# Mutating an antibody Fv against a cyclophilin-like protein

The target was a cyclophilin-like domain-containing protein from Fulvivirga.

Target sequence: MNTDMLTSQIKIIVGSQVFEATLYDNPTSLSLIEQMPFTVELEDYAGKEKIFHPIETLSKTGAPKGADPKVGDIMCYGPWGNIAIFYKNVGYASGLIPMGQMNDIDGFVKALASNSSATFKEDK

Starting Fv, numbered sequentially along each chain: VH: QVQLQESGPGLVAPSQSLSITCTVSGFSLSSSPINWVRQPPGKGLEWLGMILPGGITFYNSALKSRLSISKDNSKSQVFLKMNSLHTDDTARYYCARSGYTGLEYWGQGTTVTVSS VL: DIVLTQSPASLSASVGETVTITCRASGNIDDMLAWYQQKQGKSPQLLVYYADTLEDGVPSRFSGSGSGTQYSLKINSLQPDDFGSYYCQHSYTSEPTFGGGTKLEIK

Computed backbone of the complex, before any changes:
């Protein structure tokens, strides 16, 4: 019941720029939120995603078989344990677990071009 | 066009180390994972390990203590090292690029023979 | 560790026949299964991914099916170029192992 007050607004900070995202009320997103705040280096994947690996493994409880990511989506790829933030559509992929959605994905990708480090924190 | 090519020592003595280089072109190692797969003569495929774009590695658990995968993005090269070779390690060694779907692009492989 | 068991280990068939090769997983892999073809002396080639989706350029006489722990590759109307070895591989975990293979020989 109340641990499930857990749709969270978060901030993602790249240098002096602040980006906002919403994480869904599911076990995968909650297990990432429990690790915040943290700072990670993001890498590009296939010209379509920015990815990083969380410090601790994320929960897969209740996860769907896969998902069809849209621009701005934040997802976990279960087999590798990475987080992916999509800046292009990829089509359906098995193993993807929806976690949330970022505002201003284009600004975020541009900011990462000059500083690949981002800090994730809850917006309390 | 995507290409991968393996280069290895050919013949190696038991107990020594194996080093194989995978040289890629037509894509960046900073955006695609590379896998290593081997095939002993007349036998099936055995997945050895992979290296992700960010440098995280995963290994076949049965071989993990003897394997190391690394890369140099600027040279478009991925390296496989295997220590403490046995004659059972005689095989054709492949590198392959993966995505969400599977191992889409393979090198031609290089044969390594472990023999006295 | 997920273990993939292919059957049969070898199979003889004639041109024009239809054959089915199976791959059983030791645990659920949620359709995260690929099939590869390896012709004699060549590198493997991806045929099918996500259990049932054909890679671009693969003839429609190939089809994949299955779910959970049970998967199959079917080859309709065998052509001379289809003889060789076939391997399944899962991608459900960070250790994406292969099945033992099936050798398809001309009768």
């Amino acid at each position: 019941m109340n641990t499930d007050m857990l749709t969270s607004q978060i901030k993602i900070i790249v240098g002096s720029q602040v980006f906002e995202a919403t994480l869904y009320d599911n076990p995968t997103s909650l297990s990432l939120i429990e690790q915040m705040p943290f700072t990670v280096e993001l890498e590009d994947y296939a010209g379509k995603e920015k990815i990083f690996h969380p410090i601790e493994t994320l929960s897969k409880t209740g996860a769907p078989k896969g998902a069809d990511p849209k621009v701005g989506d934040i997802m976990c790829y279960g087999p590798w344990g990475n987080i992916a933030i999509f800046y292009k559509n990829v089509g359906y992929a098995s193993g993807l677990i929806p976690m949330g959605q970022m505002n201003d994905i284009d600004g975020f990708v541009k900011a990462l071009a000059s500083n690949s480090s981002a800090t994730f924190k809850e917006d309390k | 066009q995507v290409q991968l090519q393996e280069s290895g020592p050919g013949l190696v003595a038991p107990s020594q180390s194996l080093s194989i280089t995978c040289t890629v072109s037509g894509f960046s190692l900073s955006s695609s994972p590379i896998n290593w797969v081997r095939q002993p003569p007349g036998k099936g495929l055995e997945w050895l390990g992979m290296i992700l774009p960010g440098g995280i590695t995963f290994y076949n658990s049965a071989l993990k203590s003897r394997l190391s995968i690394s890369k140099d993005n600027s040279k478009s090269q991925v390296f496989l090292k295997m220590n403490s070779l046995h004659t059972d390690d005689t095989a054709r060694y492949y590198c392959a690029r993966s995505g969400y779907t599977g191992l889409e692009y393979w090198g031609q492989g290089t044969t390594v023979t472990v023999s006295s | 560790d997920i273990v993939l068991t292919q059957s049969p280990a070898s199979l003889s068939a004639s041109v024009g026949e239809t054959v089915t090769i199976t791959c059983r997983a030791s645990g659920n892999i949620d359709d995260m299964l690929a099939w590869y073809q390896q012709k004699q002396g060549k590198s493997p080639q991806l045929l099918v991914y996500y259990a049932d989706t054909l890679e671009d350029g693969v003839p429609s006489r190939f089809s994949g099916s299955g779910s959970g722990t049970q998967y199959s590759l079917k080859i309709n109307s065998l052509q001379p170029d289809d003889f060789g070895s076939y391997y399944c591989q899962h991608s459900y975990t960070s250790e994406p192992t292969f099945g033992g293979g099936t050798k398809l020989e001309i009768k």

Every structure and effect described here came from computational prediction, and none was measured.

## CDR-L1 and the VH loops

The first variant carried VL D31K, replacing an aspartate that formed a salt bridge with target Lys65. The mutation was predicted to impair binding severely, and the starting design remained the baseline. No reliable binding pose emerged, plausibly because an attractive charge pair had become two neighboring positive charges.

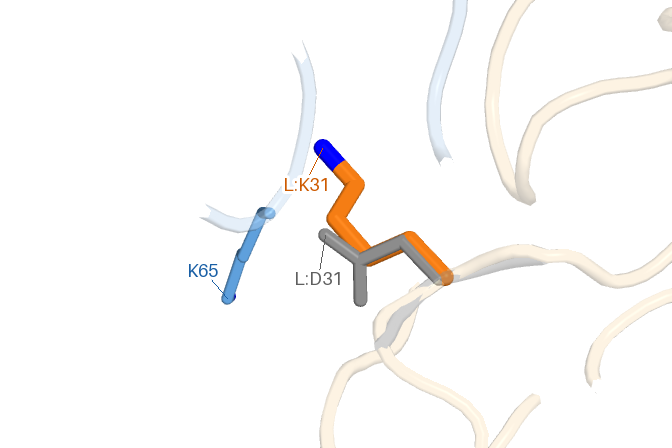
VL D31K overlaid on the baseline pose near target Lys65, with the old side chain gray, the new one orange and the target blue. Here and below, any dashes link polar atoms that lie close in one sampled model; the discussion ignores those that don't recur across predictions.

Next came VH S31G, I56V and S98A together. Ser31 lay against target Ala46 and shared a backbone hydrogen bond with it, Ile56 contacted target His53, and Ser98 grazed target Tyr45. According to the prediction, the trio made the Fv better at holding the target, and it became the baseline. Gly31 kept the hydrogen bond, which needs no side chain, while Val56 and Ala98 kept their predecessors' contacts. VH Pro53 gained packing against target Ile51, as did VL Asp31 against target Lys65. No single mutation could be credited.

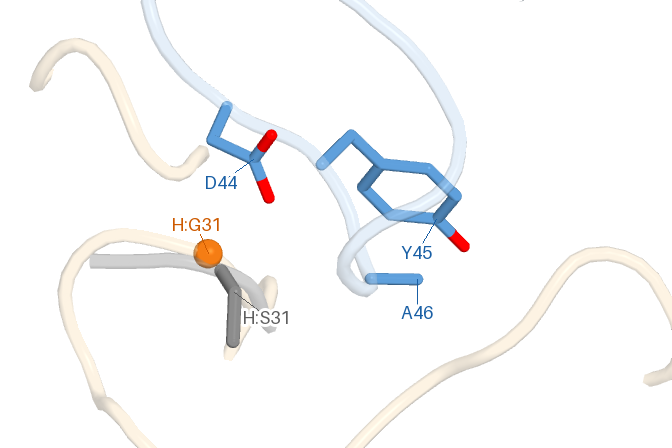
VH S31G beside target Asp44, Tyr45 and Ala46.

VL M32L changed a methionine nestled against target Tyr77, Pro79, Ser94 and Gly95. Judged against the baseline, the variant's predicted hold was far looser. It could not be placed with confidence. Leucine is similarly hydrophobic, so the likely problem was shape: it is shorter and branched, whereas methionine can bend along a surface.

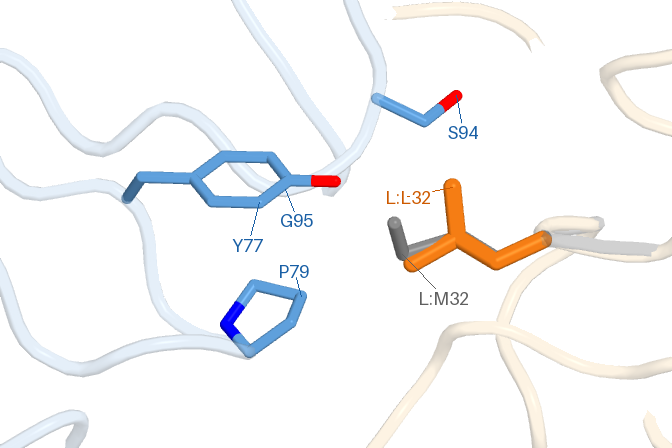
VL M32L overlaid on the baseline pose, with target Tyr77, Pro79, Ser94 and Gly95.

In CDR-H3, VH Y100R replaced a tyrosine that hydrogen-bonded to target Glu49 and packed against it, along with target Tyr45, Tyr77, Val90, Ala93 and Leu96. This variant was predicted to bind more strongly than the baseline and was carried forward. Arginine kept the packing with Tyr45 and Tyr77 and formed a salt bridge with Glu49. That charge pairing apparently outweighed the smaller footprint and the loss of the recently gained packing at target Ile51 and Lys65.

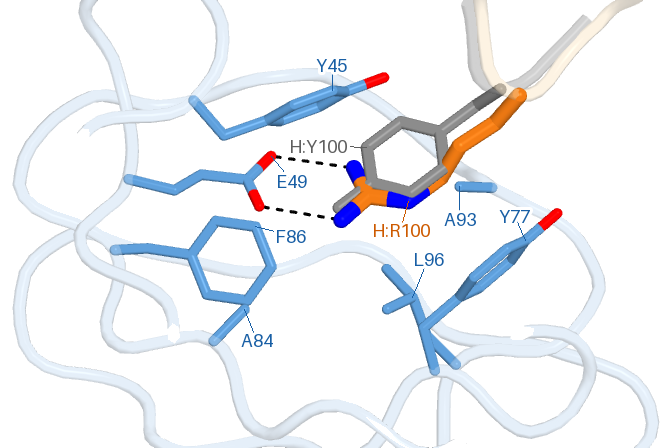
VH Y100R among target Tyr45, Glu49, Tyr77, Ala93 and Leu96.

## Around target Pro79 and Trp80

VL M32L was then tried with VH Arg100 in place, the methionine still touching target Tyr77, Pro79, Ser94 and Gly95. It again greatly weakened the modelled binding. This time a pose was available, and leucine reached only target Ser94, supporting the idea that it could not span the patch.

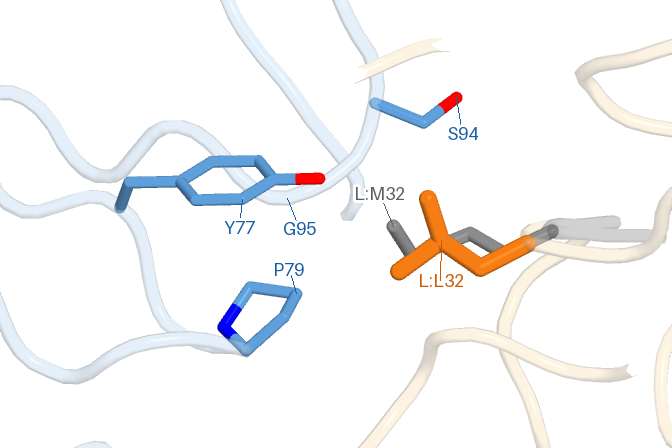
VL M32L with target Tyr77, Pro79, Ser94 and Gly95.

Another variant combined VH L52Y with VL M32F and S94D. VH Leu52 had rested on target Trp80, VL Met32 had covered its usual patch, and VL Ser94 had shared a backbone hydrogen bond with target Pro79. In the prediction, the combination left the Fv much worse at holding the target. The pose changed: Tyr52 met target Ile55, Glu56 and Thr57, Phe32 met target Gly78 and Pro79, and Asp94 brushed target Thr57. The larger rings may not have fitted the original arrangement, but the three effects could not be separated.

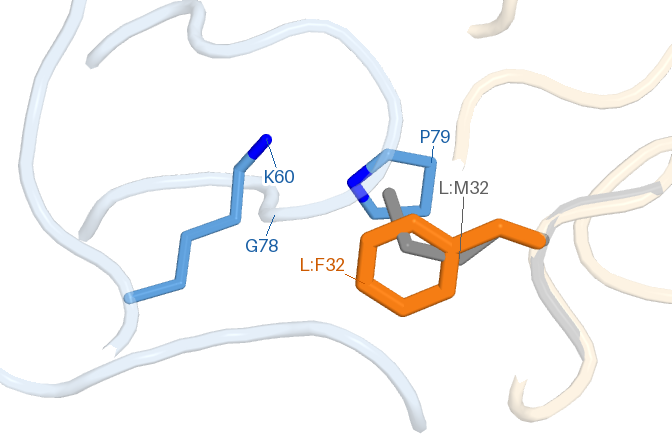
VL M32F near target Lys60, Gly78 and Pro79, with the baseline Fv overlaid on the variant's pose.

VL M32V put valine in place of the methionine spanning target Tyr77, Pro79, Ser94 and Gly95. Relative to the baseline, the modelled grip was far looser, with no dependable pose. Valine is shorter still than leucine, again suggesting that reach mattered.

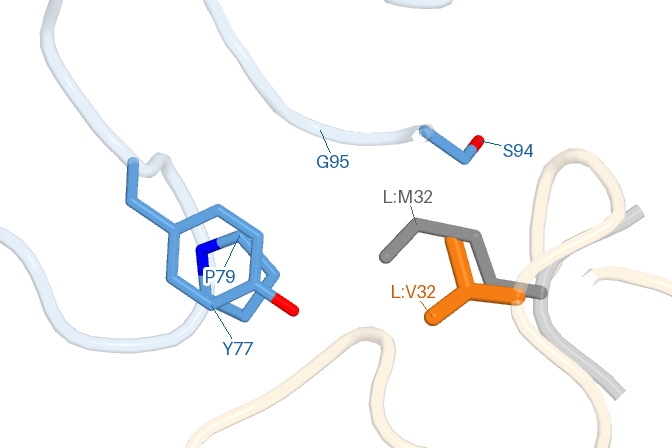
VL M32V with target Tyr77, Pro79, Ser94 and Gly95.

VL S94P altered the CDR-L3 serine whose backbone bonded to target Pro79. The variant was predicted to bind more weakly than the baseline. The new proline packed against Pro79, but the hydrogen bond disappeared. Proline lacks a backbone NH and restricts loop geometry, either of which could explain that loss.

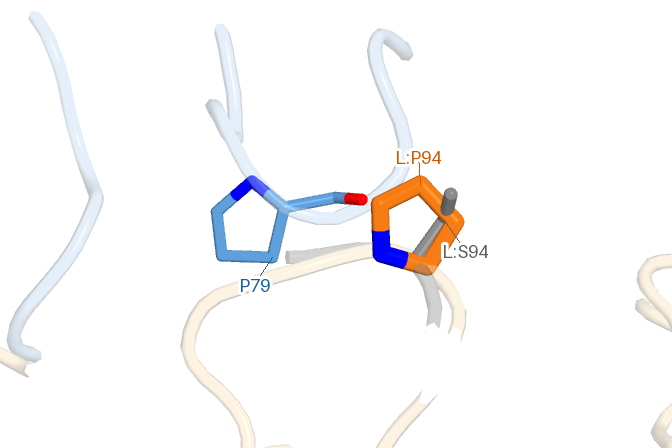
VL S94P beside target Pro79.

VH L52R swapped the leucine on target Trp80 for arginine. This was expected to damage binding badly. No trustworthy pose was found, but a long, charged side chain likely suited this hydrophobic contact poorly.

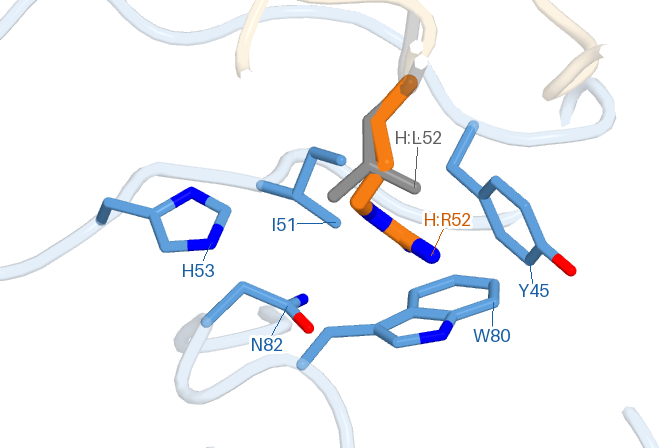
VH L52R overlaid on the baseline pose, with target Tyr45, Ile51, His53, Trp80 and Asn82.

VL Y92R replaced a tyrosine that only skimmed target Pro79. By the prediction, the Fv was about as good at holding the target as before, and the mutation was not kept. Arginine also just skimmed Pro79, while VH Met50 lost contact with target Trp80. The side chain at VL 92 seemed to contribute little.

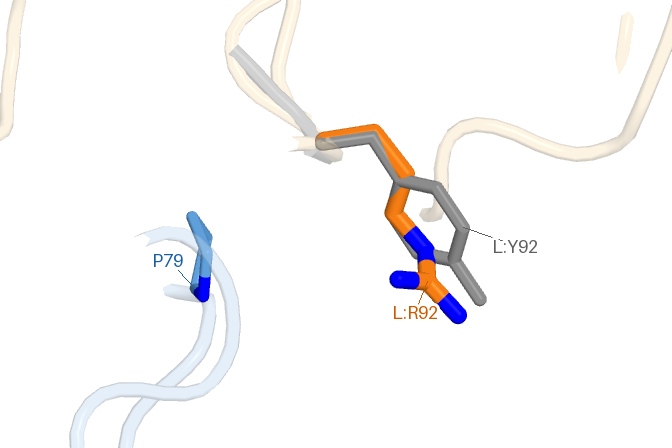
VL Y92R beside target Pro79.

## The VH loops around target Tyr45

VH G54S added a side chain to a CDR-H2 glycine in marginal contact with target Glu43. Compared with the baseline, the computed hold was looser, even though serine made a new hydrogen bond to target His53. The contacts did not explain this; the loop may have needed glycine's backbone freedom.

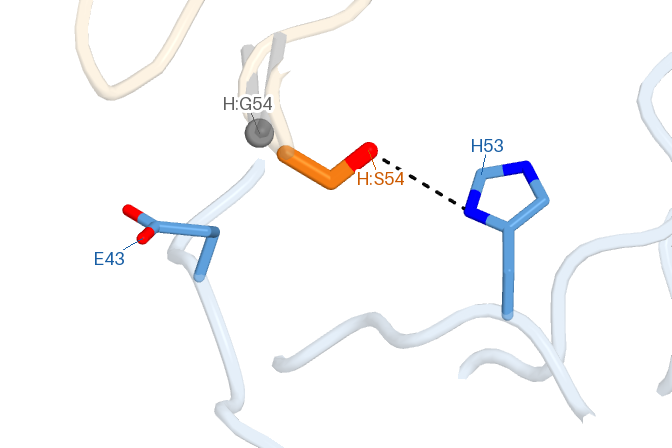
VH G54S with target Glu43 and His53.

VH G99Q changed the glycine next to VH Arg100, a glycine that had scarcely reached target Tyr45. Binding was expected to be roughly on par with the baseline, which stayed unchanged. Glutamine engaged Tyr45 no further. VH Pro53 regained target Ile51 and VH Arg100 picked up target Trp80, but VL Tyr50 lost its packing against target Ser94, so the shifts may have cancelled out.

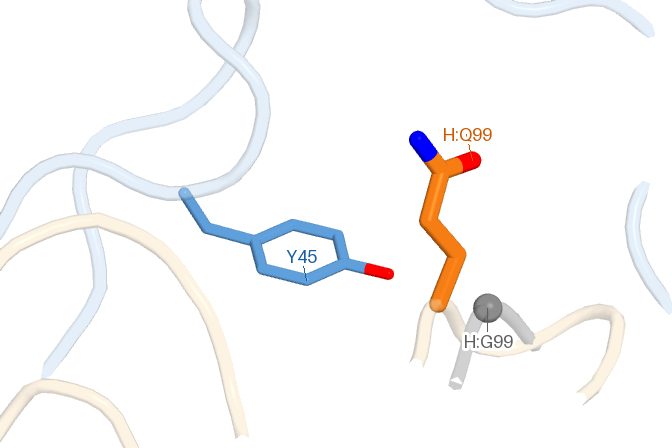
VH G99Q beside target Tyr45.

VH G31L placed leucine where glycine made the backbone hydrogen bond with target Ala46. It was predicted to impair binding. The bond survived and leucine contacted target Asp44, but VH Arg100 no longer packed against target Tyr45. A bulky hydrophobic group beside an acidic residue was plausibly a poor match.

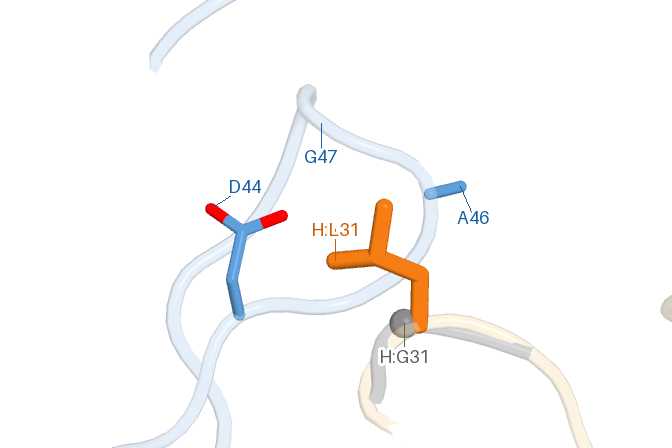
VH G31L with target Asp44, Ala46 and Gly47.

VH G99S put serine at the CDR-H3 glycine that grazed target Tyr45. The prediction had this variant holding the target better, making it the new baseline. Serine only lightly touched target Tyr45 and Trp80. Around it, VH Arg100 shifted its packing from Tyr45 to Trp80, VH Pro53 regained target Ile51, and VH Met50 left Trp80. A small side chain may have settled the loop favorably, although glutamine had gained the same neighboring contacts without benefit, so those alone did not explain the result.

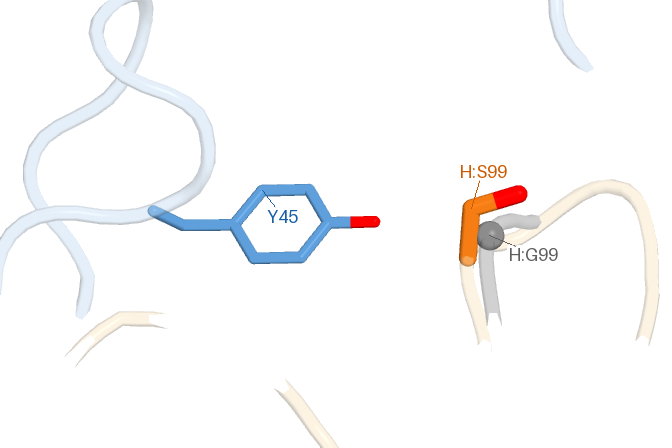
VH G99S beside target Tyr45.

VH P33V replaced a CDR-H1 proline lying against target Tyr45 and Trp80. Against the baseline, its predicted hold was firmer, and the mutation was kept. Valine contacted both rings, and VH Pro53 added packing with target Glu43 and Tyr45. VH Arg100 lost its Trp80 contact and a backbone hydrogen bond to Tyr45. Valine may have preserved the hydrophobic fit while letting CDR-H2 sit closer.

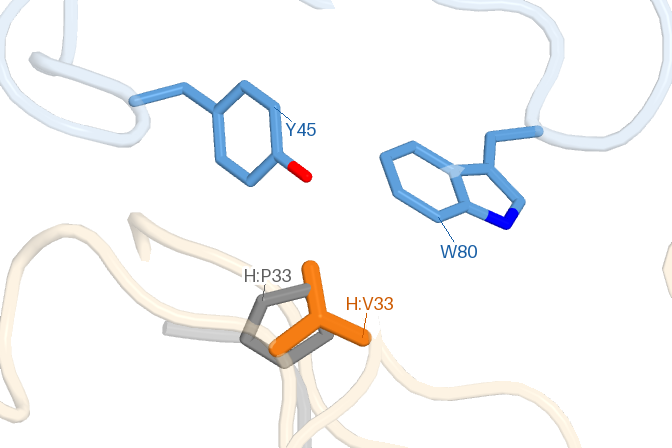
VH P33V with target Tyr45 and Trp80.

## CDR-L3 near target Tyr77

VL S91T added a methyl group to a serine at the fringe of target Tyr77 and Pro79. The variant was expected to bind about as well as the baseline, and it was not adopted. Threonine stayed just as peripheral, so the methyl apparently found nothing useful to fill.

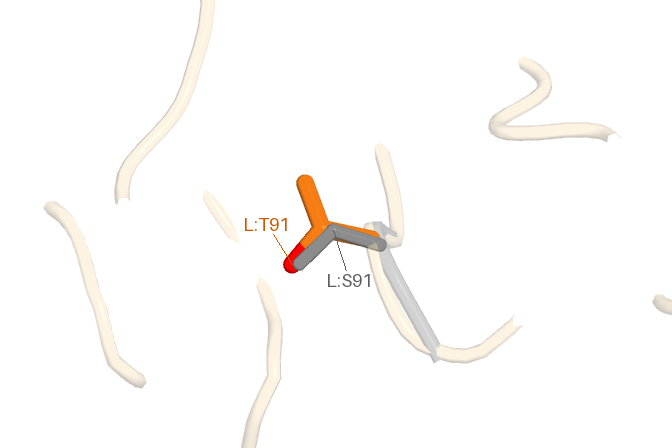
Close-up of VL S91T.

## The interface as a whole

The best design carried VH S31G, P33V, I56V, S98A, G99S and Y100R, with VL unchanged. It was predicted to bind far better than the starting Fv, through a confidently modelled interface.

Final sequence: VH: QVQLQESGPGLVAPSQSLSITCTVSGFSLSGSVINWVRQPPGKGLEWLGMILPGGVTFYNSALKSRLSISKDNSKSQVFLKMNSLHTDDTARYYCARASRTGLEYWGQGTTVTVSS VL: DIVLTQSPASLSASVGETVTITCRASGNIDDMLAWYQQKQGKSPQLLVYYADTLEDGVPSRFSGSGSGTQYSLKINSLQPDDFGSYYCQHSYTSEPTFGGGTKLEIK

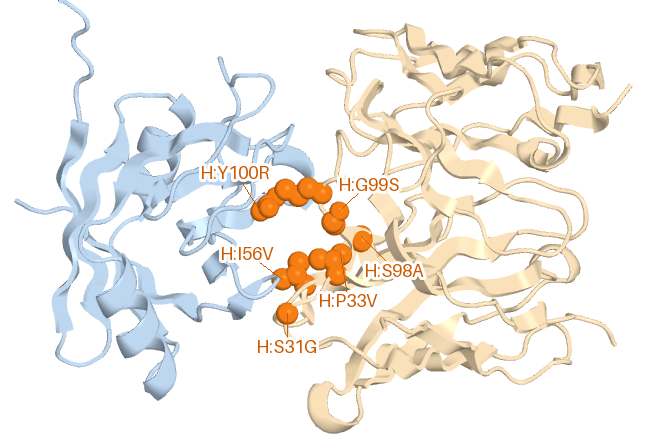
The final complex, with the target pale blue, the Fv pale orange and side chains that differ from the start as orange spheres.

On VH, the predictions favored arginine at 100, paired with target Glu49 and lying against target Tyr77. They also favored hydrophobic cover for target Tyr45 and Trp80, supplied by VH Val33, Leu52, Pro53 and Phe58. Small residues suited the adjoining VH loop positions: glycine at 31, with its backbone bond to target Ala46, glycine at 54 and serine at 99.

On VL, they favored a long, flexible methionine at 32 and a residue at 94 able to keep the backbone bond to target Pro79. VL Tyr50, against target Ala93 and Ser94, and VL Asp30, against target Lys65, also formed part of the interface but were never varied.

The predictions argued against branched replacements for VL Met32, proline at VL 94, and positive charge at VL 31 or VH 52. They also disfavored leucine at VH 31 and serine at VH 54, where an extra contact came with weaker predicted binding.